Designing a minibinder for the small subunit of nitrite reductase

The target, from the Mycobacteriales nitrite reductase (NAD(P)H) small subunit: MSVIDAQIAKLDSERLEWTSACPLSHLIPGRGVAVLLRGGEQVALFLLEDGTLRAVGNFDPYGRASVMSRGLVGDRDGEPIVVSPLLKQAFSLVDGRALDDESVSLPVYEIRVWAGVVQVHSTIRAVESVS

The starting minibinder, 70 residues long: SIKLAEYKVKLESGDEIIAEIYKEDGIYYVYVTAKDEIGIIYNAETEEEAKEAVEEKIEVAKEVIELLNQ

A model of the two together, with the target as the first chain:
């Protein structure tokens, strides 16, 4: 097996770790899009006005429904937030925490643009690391 | 949730796009998937909106496949 063949196999494996949602050009700043991951997890992804992409769990733990992609994107003291359409709870788009209750948070997902396509990683990002 | 419809589209490449409509709590969910690599959800308020979204999101999936194969 050549070095090139090994690189192609690695690239194919990395594609399987990412789920494609839509072309980047389809996103509207301030609007969310829902993404279905393998295994059934739903992710809400947002394009912010500054061009930043953020991804959090689509399940609202207060309203108990997968609706965060329909939330209102906003800002609190420079931090991007999303407000649930159901019970108006606000969550940070940076670390997922509920602004009124540090014990509650949304999972946060890695997101990228590959070949003009917005992609979400299939696993949640660890909040803390060892060492 | 209640599955209302399923559509399958097979591309010349052999790739298959699957679109499904589910209803739960008054919301219509459109799921469009392909190759275990594409996962599109659209939430609609009516069945008519959901059916229109199926056609649109299938075309989005085709566009994604085309971009990824460049």
């Amino acid at each position: 097996m050549s070095v090139i063949d090994a690189q192609i196999a690695k690239l194919d494996s990395e594609r399987l770790e990412w789920t494609s949602a839509c072309p980047l050009s389809h996103l509207i700043p301030g609007r969310g899009v829902a993404v279905l991951l393998r295994g059934g997890e739903q992710v809400a992804l947002f394009l912010l006005e500054d061009g930043t992409l953020r991804a959090v769990g689509n399940f609202d733990p207060y309203g108990r429904a997968s609706v965060m992609s329909r939330g209102l994107v906003g800002d609190r003291d420079g931090e991007p937030i999303v407000v649930s359409p159901l019970l108006k709870q606000a969550f940070s788009l940076v670390d997922g925490r509920a602004l009124d209750d540090e014990s509650v948070s949304l999972p946060v997902y890695e997101i990228r643009v590959w070949a003009g396509v917005v992609q979400v990683h299939s696993t949640i990002r660890a909040v803390e690391s060892v060492s | 949730s209640i599955k209302l419809a399923e559509y399958k589209v097979k591309l010349e490449s052999g790739d298959e796009i699957i679109a499904e409509i589910y209803k739960e709590d008054g919301i219509y969910y459109v799921y469009v998937t392909a190759k275990d690599e594409i996962g599109i959800i659209y939430n609609a308020e009516t069945e008519e909106e959901a059916k229109e979204a199926v056609e649109e999101k299938i075309e989005v999936a085709k566009e994604v496949i085309e971009l990824l194969n460049q």

At the site, the binder's fourth strand runs alongside the target. Binder E37 and G39 form backbone hydrogen bonds with target S20, and G39 also with L36. Binder E37 makes a salt bridge to target R15, and binder I41 rests against target A34, V35, L36 and Q42. Nearby, V60, E63, V64, L67 and L68 of the binder's helix cover target C22, P23, H26 and V117.

All structures and binding outcomes here are computed, and none is measured. Each mutant carries substitutions in the binder and is compared with its parent, the best design up to that point.

What does Y31K/G39F do? Prediction: it is a far poorer predicted binder, with no reliable bound structure. In the parent, Y31 on the third strand leans on target L36, while G39 pairs with the target backbone. Lysine removes an aromatic surface and phenylalanine adds bulk where the chains meet, so either could be responsible.

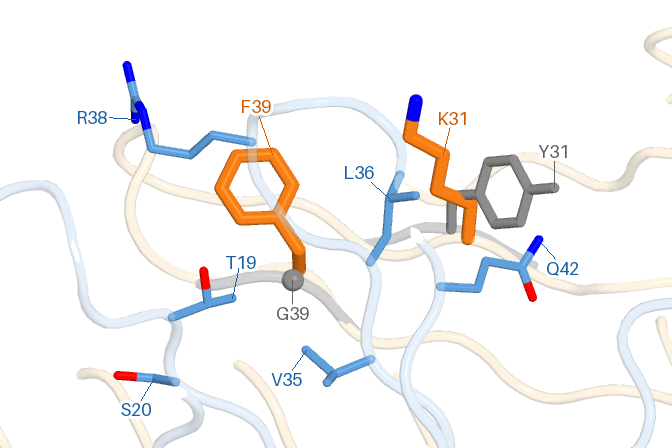
Y31K/G39F near target S20, L36 and R38, with old side chains in gray, new ones in orange and target residues in blue. Only one of the repeated predictions is pictured each time, with dashes for its possible hydrogen bonds; only those that persist from model to model count as bonds in the text.

How does I38S/L67F fare? Prediction: the pair is predicted to destabilize the complex greatly, and the binder cannot be placed with confidence. Binder I38, on the fourth strand, only grazes target T19 and S20, whereas L67 lies against target P23 and V117. This mutant alone cannot tell us which substitution matters.

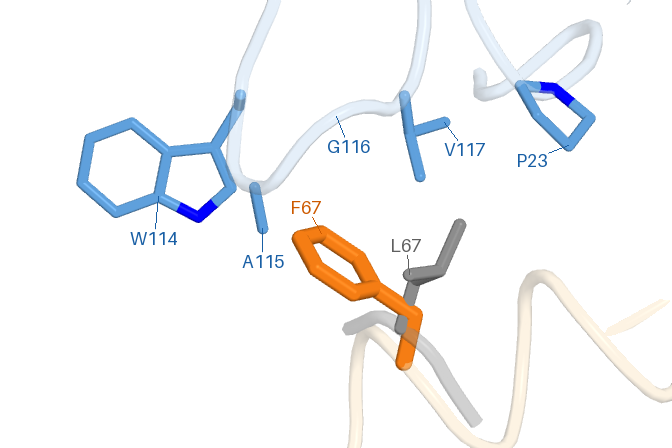
L67F near target P23, W114 and V117, with the mutant overlaid on the parent's pose.

What about N43D, on the fourth strand? Prediction: this is a better predicted binder, and it becomes the parent. The asparagine has only marginal contact with target S66 and R70. Aspartate has nearly the same shape but carries a negative charge, and its new salt bridge with R70 probably explains the gain.

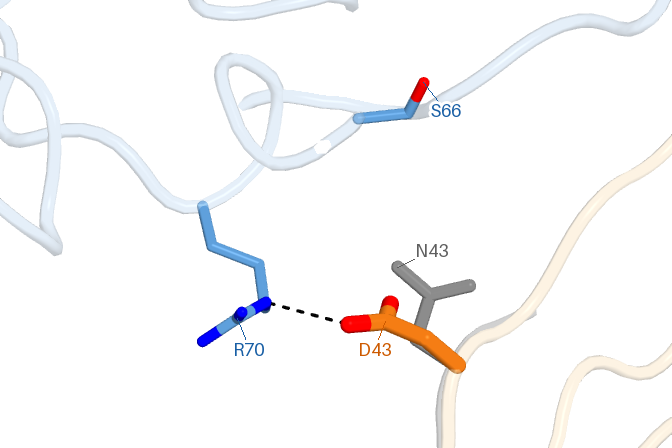
N43D beside target S66 and R70.

What follows from K35N/D36E, in the loop before that strand? Prediction: the pair is predicted to stabilize the complex, and both substitutions are carried forward. Binder K35 puts a positive charge near target R15, while neutral N35 has no lasting contact. Binder E36 keeps the packing that D36 has against target R38 and adds a backbone hydrogen bond to it, although binder Y31 loses contact with target L36. Relief of repulsion, the new bond or both could account for the result.

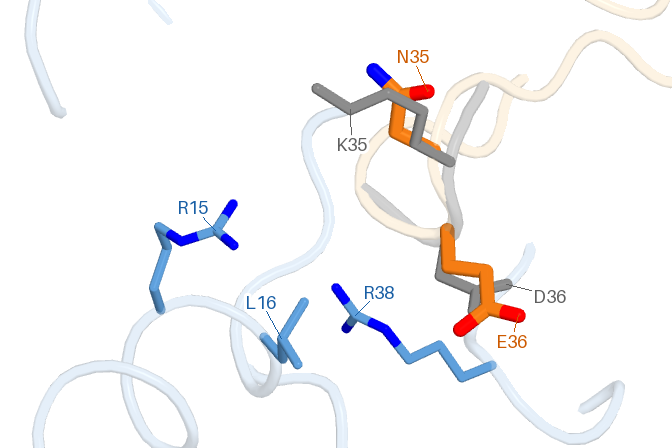
K35N/D36E with target R15, L16 and R38.

How does D43N compare with this parent? Prediction: it is a poorer predicted binder, so D43 stays. Restoring asparagine reduces the salt bridge with target R70 to a glancing contact. The same preference now appears with two different loop sequences, which strengthens the case that the charge matters.

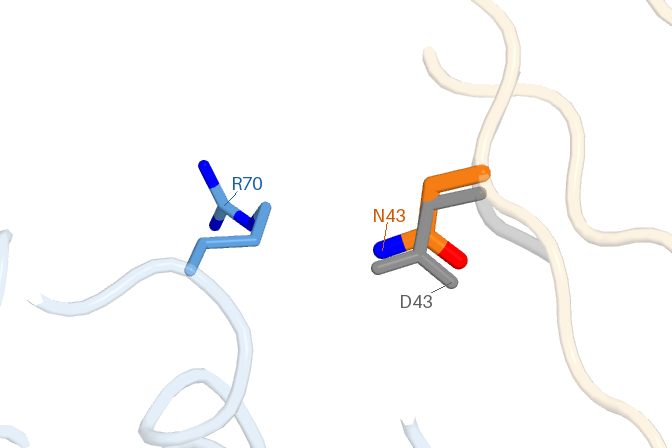
D43N beside target R70.

What happens with G39L? Prediction: it is predicted to destabilize the complex severely, and no dependable bound arrangement emerges. Binder G39 hydrogen bonds to the backbones of target S20 and L36. Glycine, having no side chain, lets chains approach closely, and there is probably too little room for leucine.

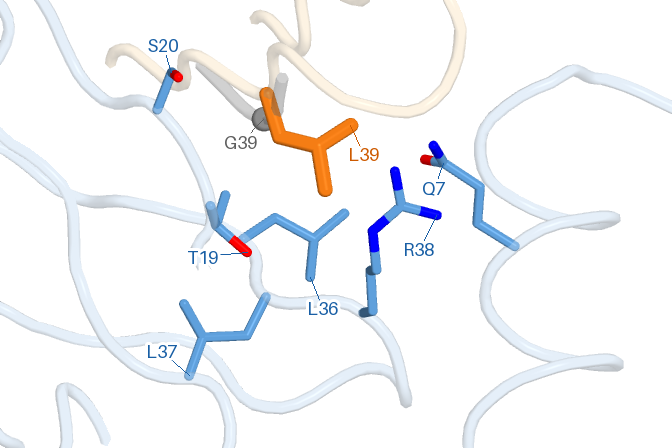
G39L among target T19, S20, L36, L37 and R38.

What does L68S do, near the end of the helix? Prediction: the mutant is a poorer predicted binder. Leucine sits against target V117, which the short, polar serine scarcely reaches. The likely cost is the loss of a hydrophobic contact that shields the valine from water.

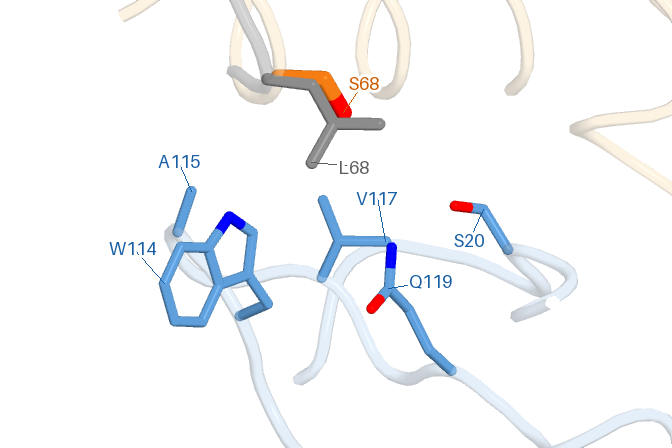
L68S near target W114, V117 and Q119.

How does I40W, on the fourth strand, turn out? Prediction: it is a much poorer predicted binder. Isoleucine just brushes target A21, and tryptophan extends that light contact to A34, V35 and L36. Binder Y31 also regains target L36, and binder I41 gains a backbone hydrogen bond with target A34. These contacts do not explain the loss, and they show that touching more of the target need not help.

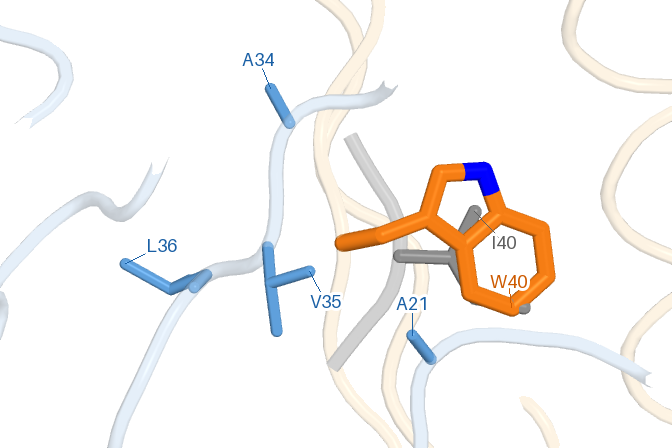
I40W with target A21, A34, V35 and L36.

And I41A, one position along? Prediction: it is predicted to stabilize the complex greatly, and it becomes the parent. Isoleucine contacts target A34, V35, L36 and Q42, whereas alanine touches only A34 and pairs with its backbone. Elsewhere, binder Y29 now rests on target S66 and hydrogen bonds to its backbone, and binder Y31 returns to target L36, though binder E36 loses its packing against target R38. The smaller side chain plausibly lets the binder's sheet settle closer.

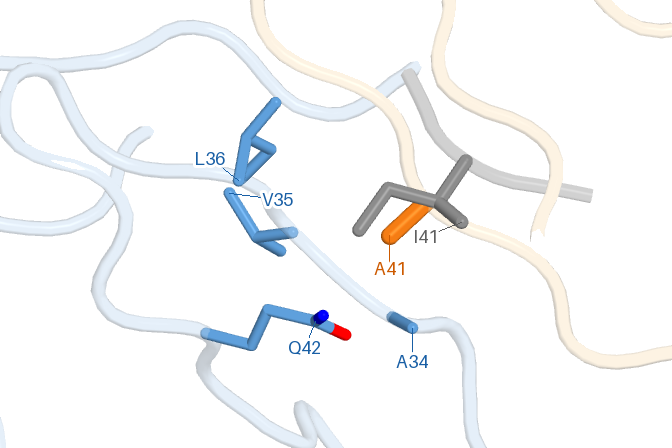
I41A with target A34, V35, L36 and Q42.

What comes of E45D/L67K? Prediction: computed binding is about the same, and the parent is kept. In a binder loop, E45 has no lasting target contact, while D45 forms a salt bridge with target R70. Binder K67 lies against target P23 and V117 as leucine does, presumably using its hydrocarbon stem. Both substitutions may be neutral, or their effects may cancel.

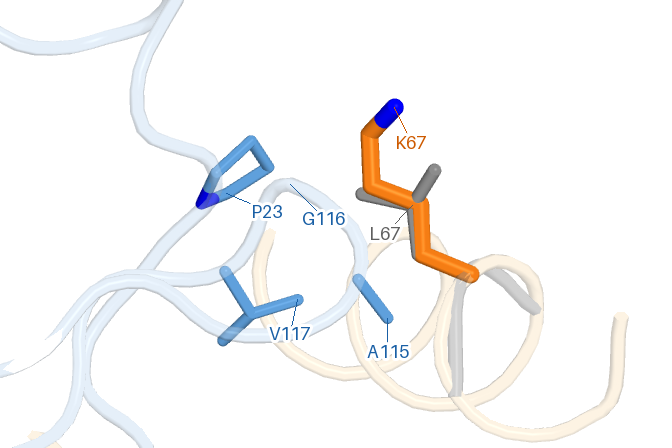
L67K near target P23, G116 and V117.

What does G39E do? Prediction: it gives a far poorer predicted binder. Glutamate presses against target T19, L36, L37 and R38 and hydrogen bonds to the backbone of R38. Of glycine's backbone bonds, the one to target S20 survives and the one to L36 is lost. As with leucine, a side chain here seems to obstruct the close pairing of the chains.

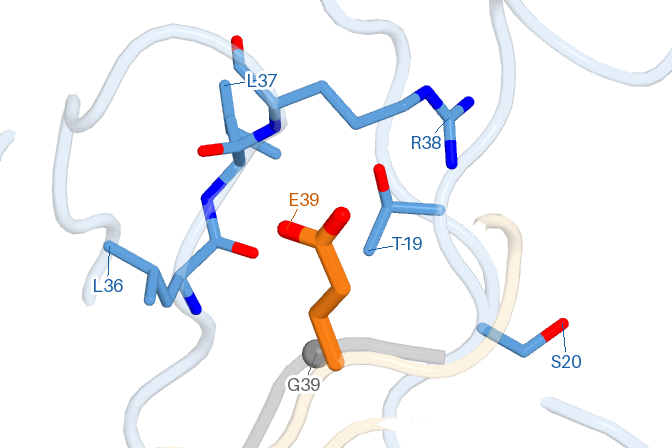
G39E among target T19, S20, L36, L37 and R38.

How does E36Y fare? Prediction: the modelled stability of the complex is essentially unchanged, and E36 stays. Its backbone hydrogen bond to target R38 disappears, and tyrosine only skims target S20, while binder E63 gains packing against target H26. The bond to R38 therefore looks dispensable in this parent.

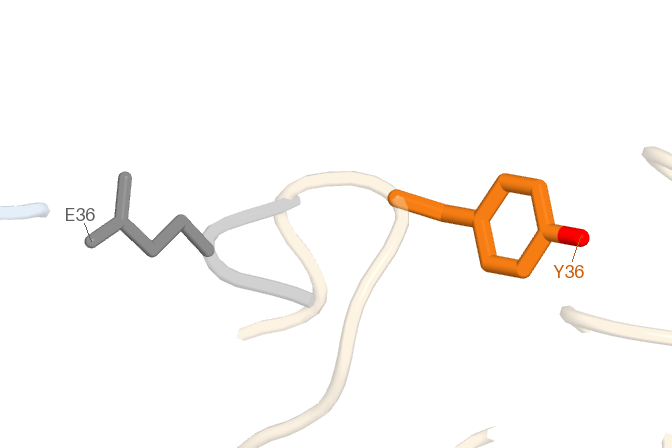
E36Y, with the parent overlaid on the mutant's pose and no target residue near enough to draw.

What about L67F alone? Prediction: it is neither a better nor a poorer predicted binder, and it is not adopted. Phenylalanine keeps leucine's contacts with target P23 and V117 and adds G116. This tolerance points to I38S as the likely problem in I38S/L67F, although the parents differ and the faint target contacts of binder I38 do not explain why.

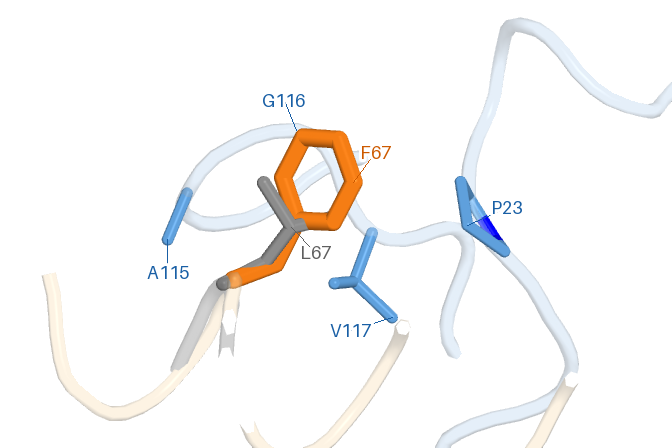
L67F near target P23, G116 and V117.

What happens with A41V? Prediction: it is predicted to destabilize the complex. Valine keeps alanine's packing and backbone bond with target A34 and also reaches V35, L36 and Q42, as isoleucine does. Binder D43 gains a backbone hydrogen bond to target R70 but loses contact with V67. Since the A34 bond survives, side chain bulk is the likelier cause.

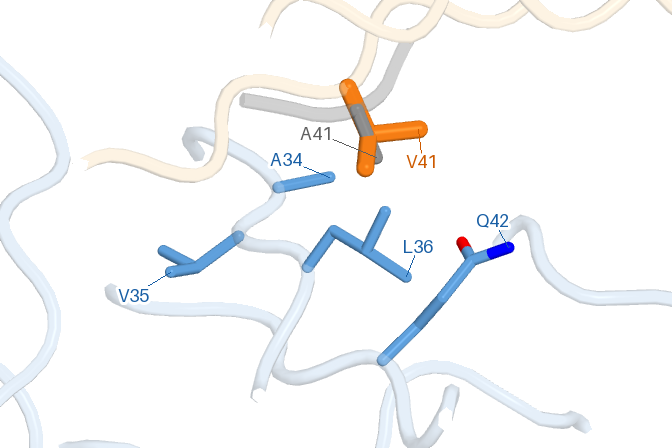
A41V with target A34, V35, L36 and Q42.

How does E37Y/G39F compare? Prediction: it is a far poorer predicted binder, with no trustworthy model of the complex. In the parent, both positions pair with the target backbone, and E37 also bridges to target R15, for which tyrosine lacks the charge. The single substitutions at binder G39 suggest that phenylalanine could suffice to do the damage, leaving the effect of E37Y unknown.

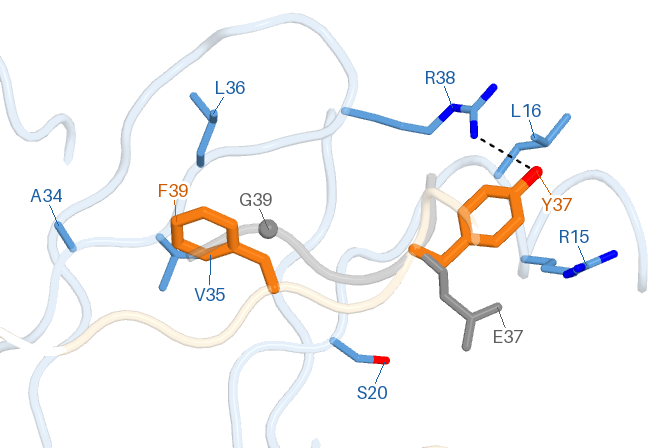
E37Y/G39F near target R15, S20, L36 and R38.

What follows from E45D/E63F? Prediction: expected binding stays about level, so the parent remains. Binder D45 again reaches target R70 with a salt bridge that E45 lacks. Binder F63 keeps glutamate's contact with target P23 but loses its hydrogen bond to H26, and the bridge from binder E37 to target R15 also goes. Gains and losses may balance, or each may matter little.

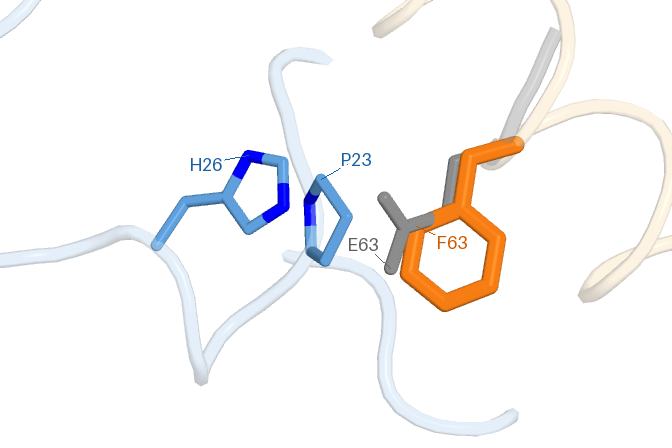
E63F beside target P23 and H26.

What does Y29M/A41L do? Prediction: the pair is predicted to destabilize the complex strongly. Methionine loses tyrosine's packing and hydrogen bond with target S66. Leucine spreads over target A34, V35, L36 and Q42 without alanine's backbone bond to A34. Binder Y31 also loses a hydrogen bond to target Q42, and binder D43 its packing against target V67 and R70. Either substitution could cause this wider loosening.

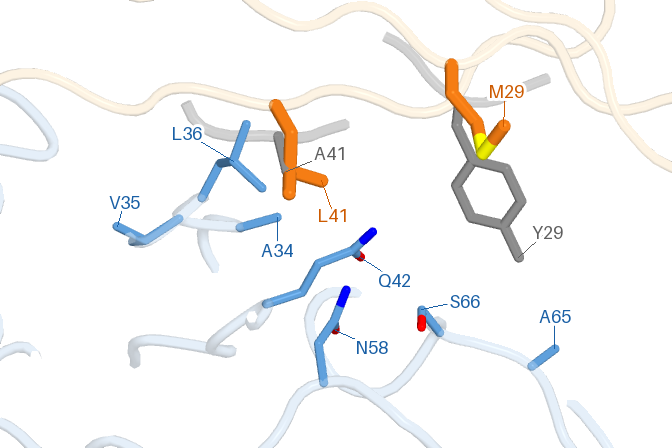
Y29M/A41L near target A34, L36, Q42 and S66.

And A41L by itself? Prediction: it is a far poorer predicted binder. Leucine retains alanine's packing and backbone bond with target A34 and adds contact with Q42. It is thus enough to cause a large loss without Y29M, whose own effect remains unknown. Alanine outperforms valine, isoleucine and leucine here, which suggests that space is tight.

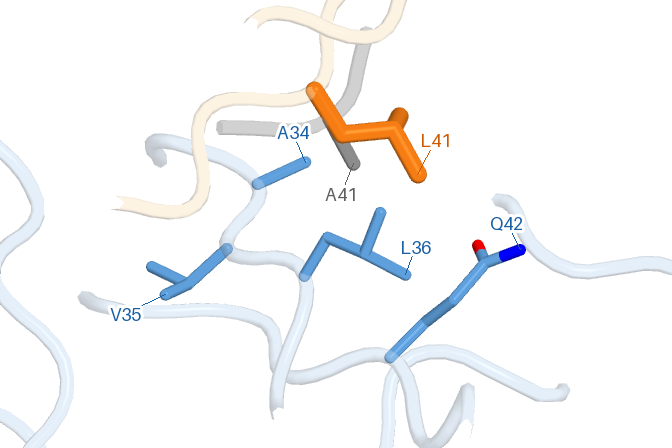
A41L with target A34, V35, L36 and Q42.

The best design of the series is K35N/D36E/I41A/N43D, a far better predicted binder than the start, with a confidently modelled interface: SIKLAEYKVKLESGDEIIAEIYKEDGIYYVYVTANEEIGIAYDAETEEEAKEAVEEKIEVAKEVIELLNQ

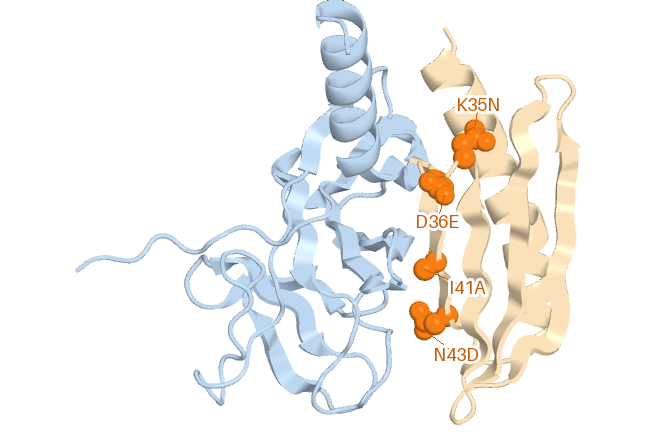
The whole final complex, with the target in pale blue, the binder in pale orange and the side chains of K35N/D36E/I41A/N43D as orange spheres.

What, then, does this target want from a binder? The predictions favor a strand that pairs closely with the backbone of target S20, A34 and L36, with glycine at binder position 39 and alanine at 41. They favor aspartate at binder position 43, facing target R70. Binder N35 and E36 are favored as a pair near target R15 and R38, though position 36 also accepts tyrosine. In the best model, binder E37 meets target R15 and S20, binder Y29 meets target S66, and binder Y31 meets target L36 and Q42, but none of these three is tested alone.

On the helix, the predictions favor nonpolar cover for the target patch of C22, P23 and V117. Binder V60 and V64 contribute but are never varied, position 68 prefers leucine to serine, and position 67 accepts leucine or phenylalanine. The things to avoid in the binder are a side chain like leucine or glutamate at 39, larger aliphatic residues at 41, tryptophan at 40, loss of the charge at 43 and, probably, serine at 38.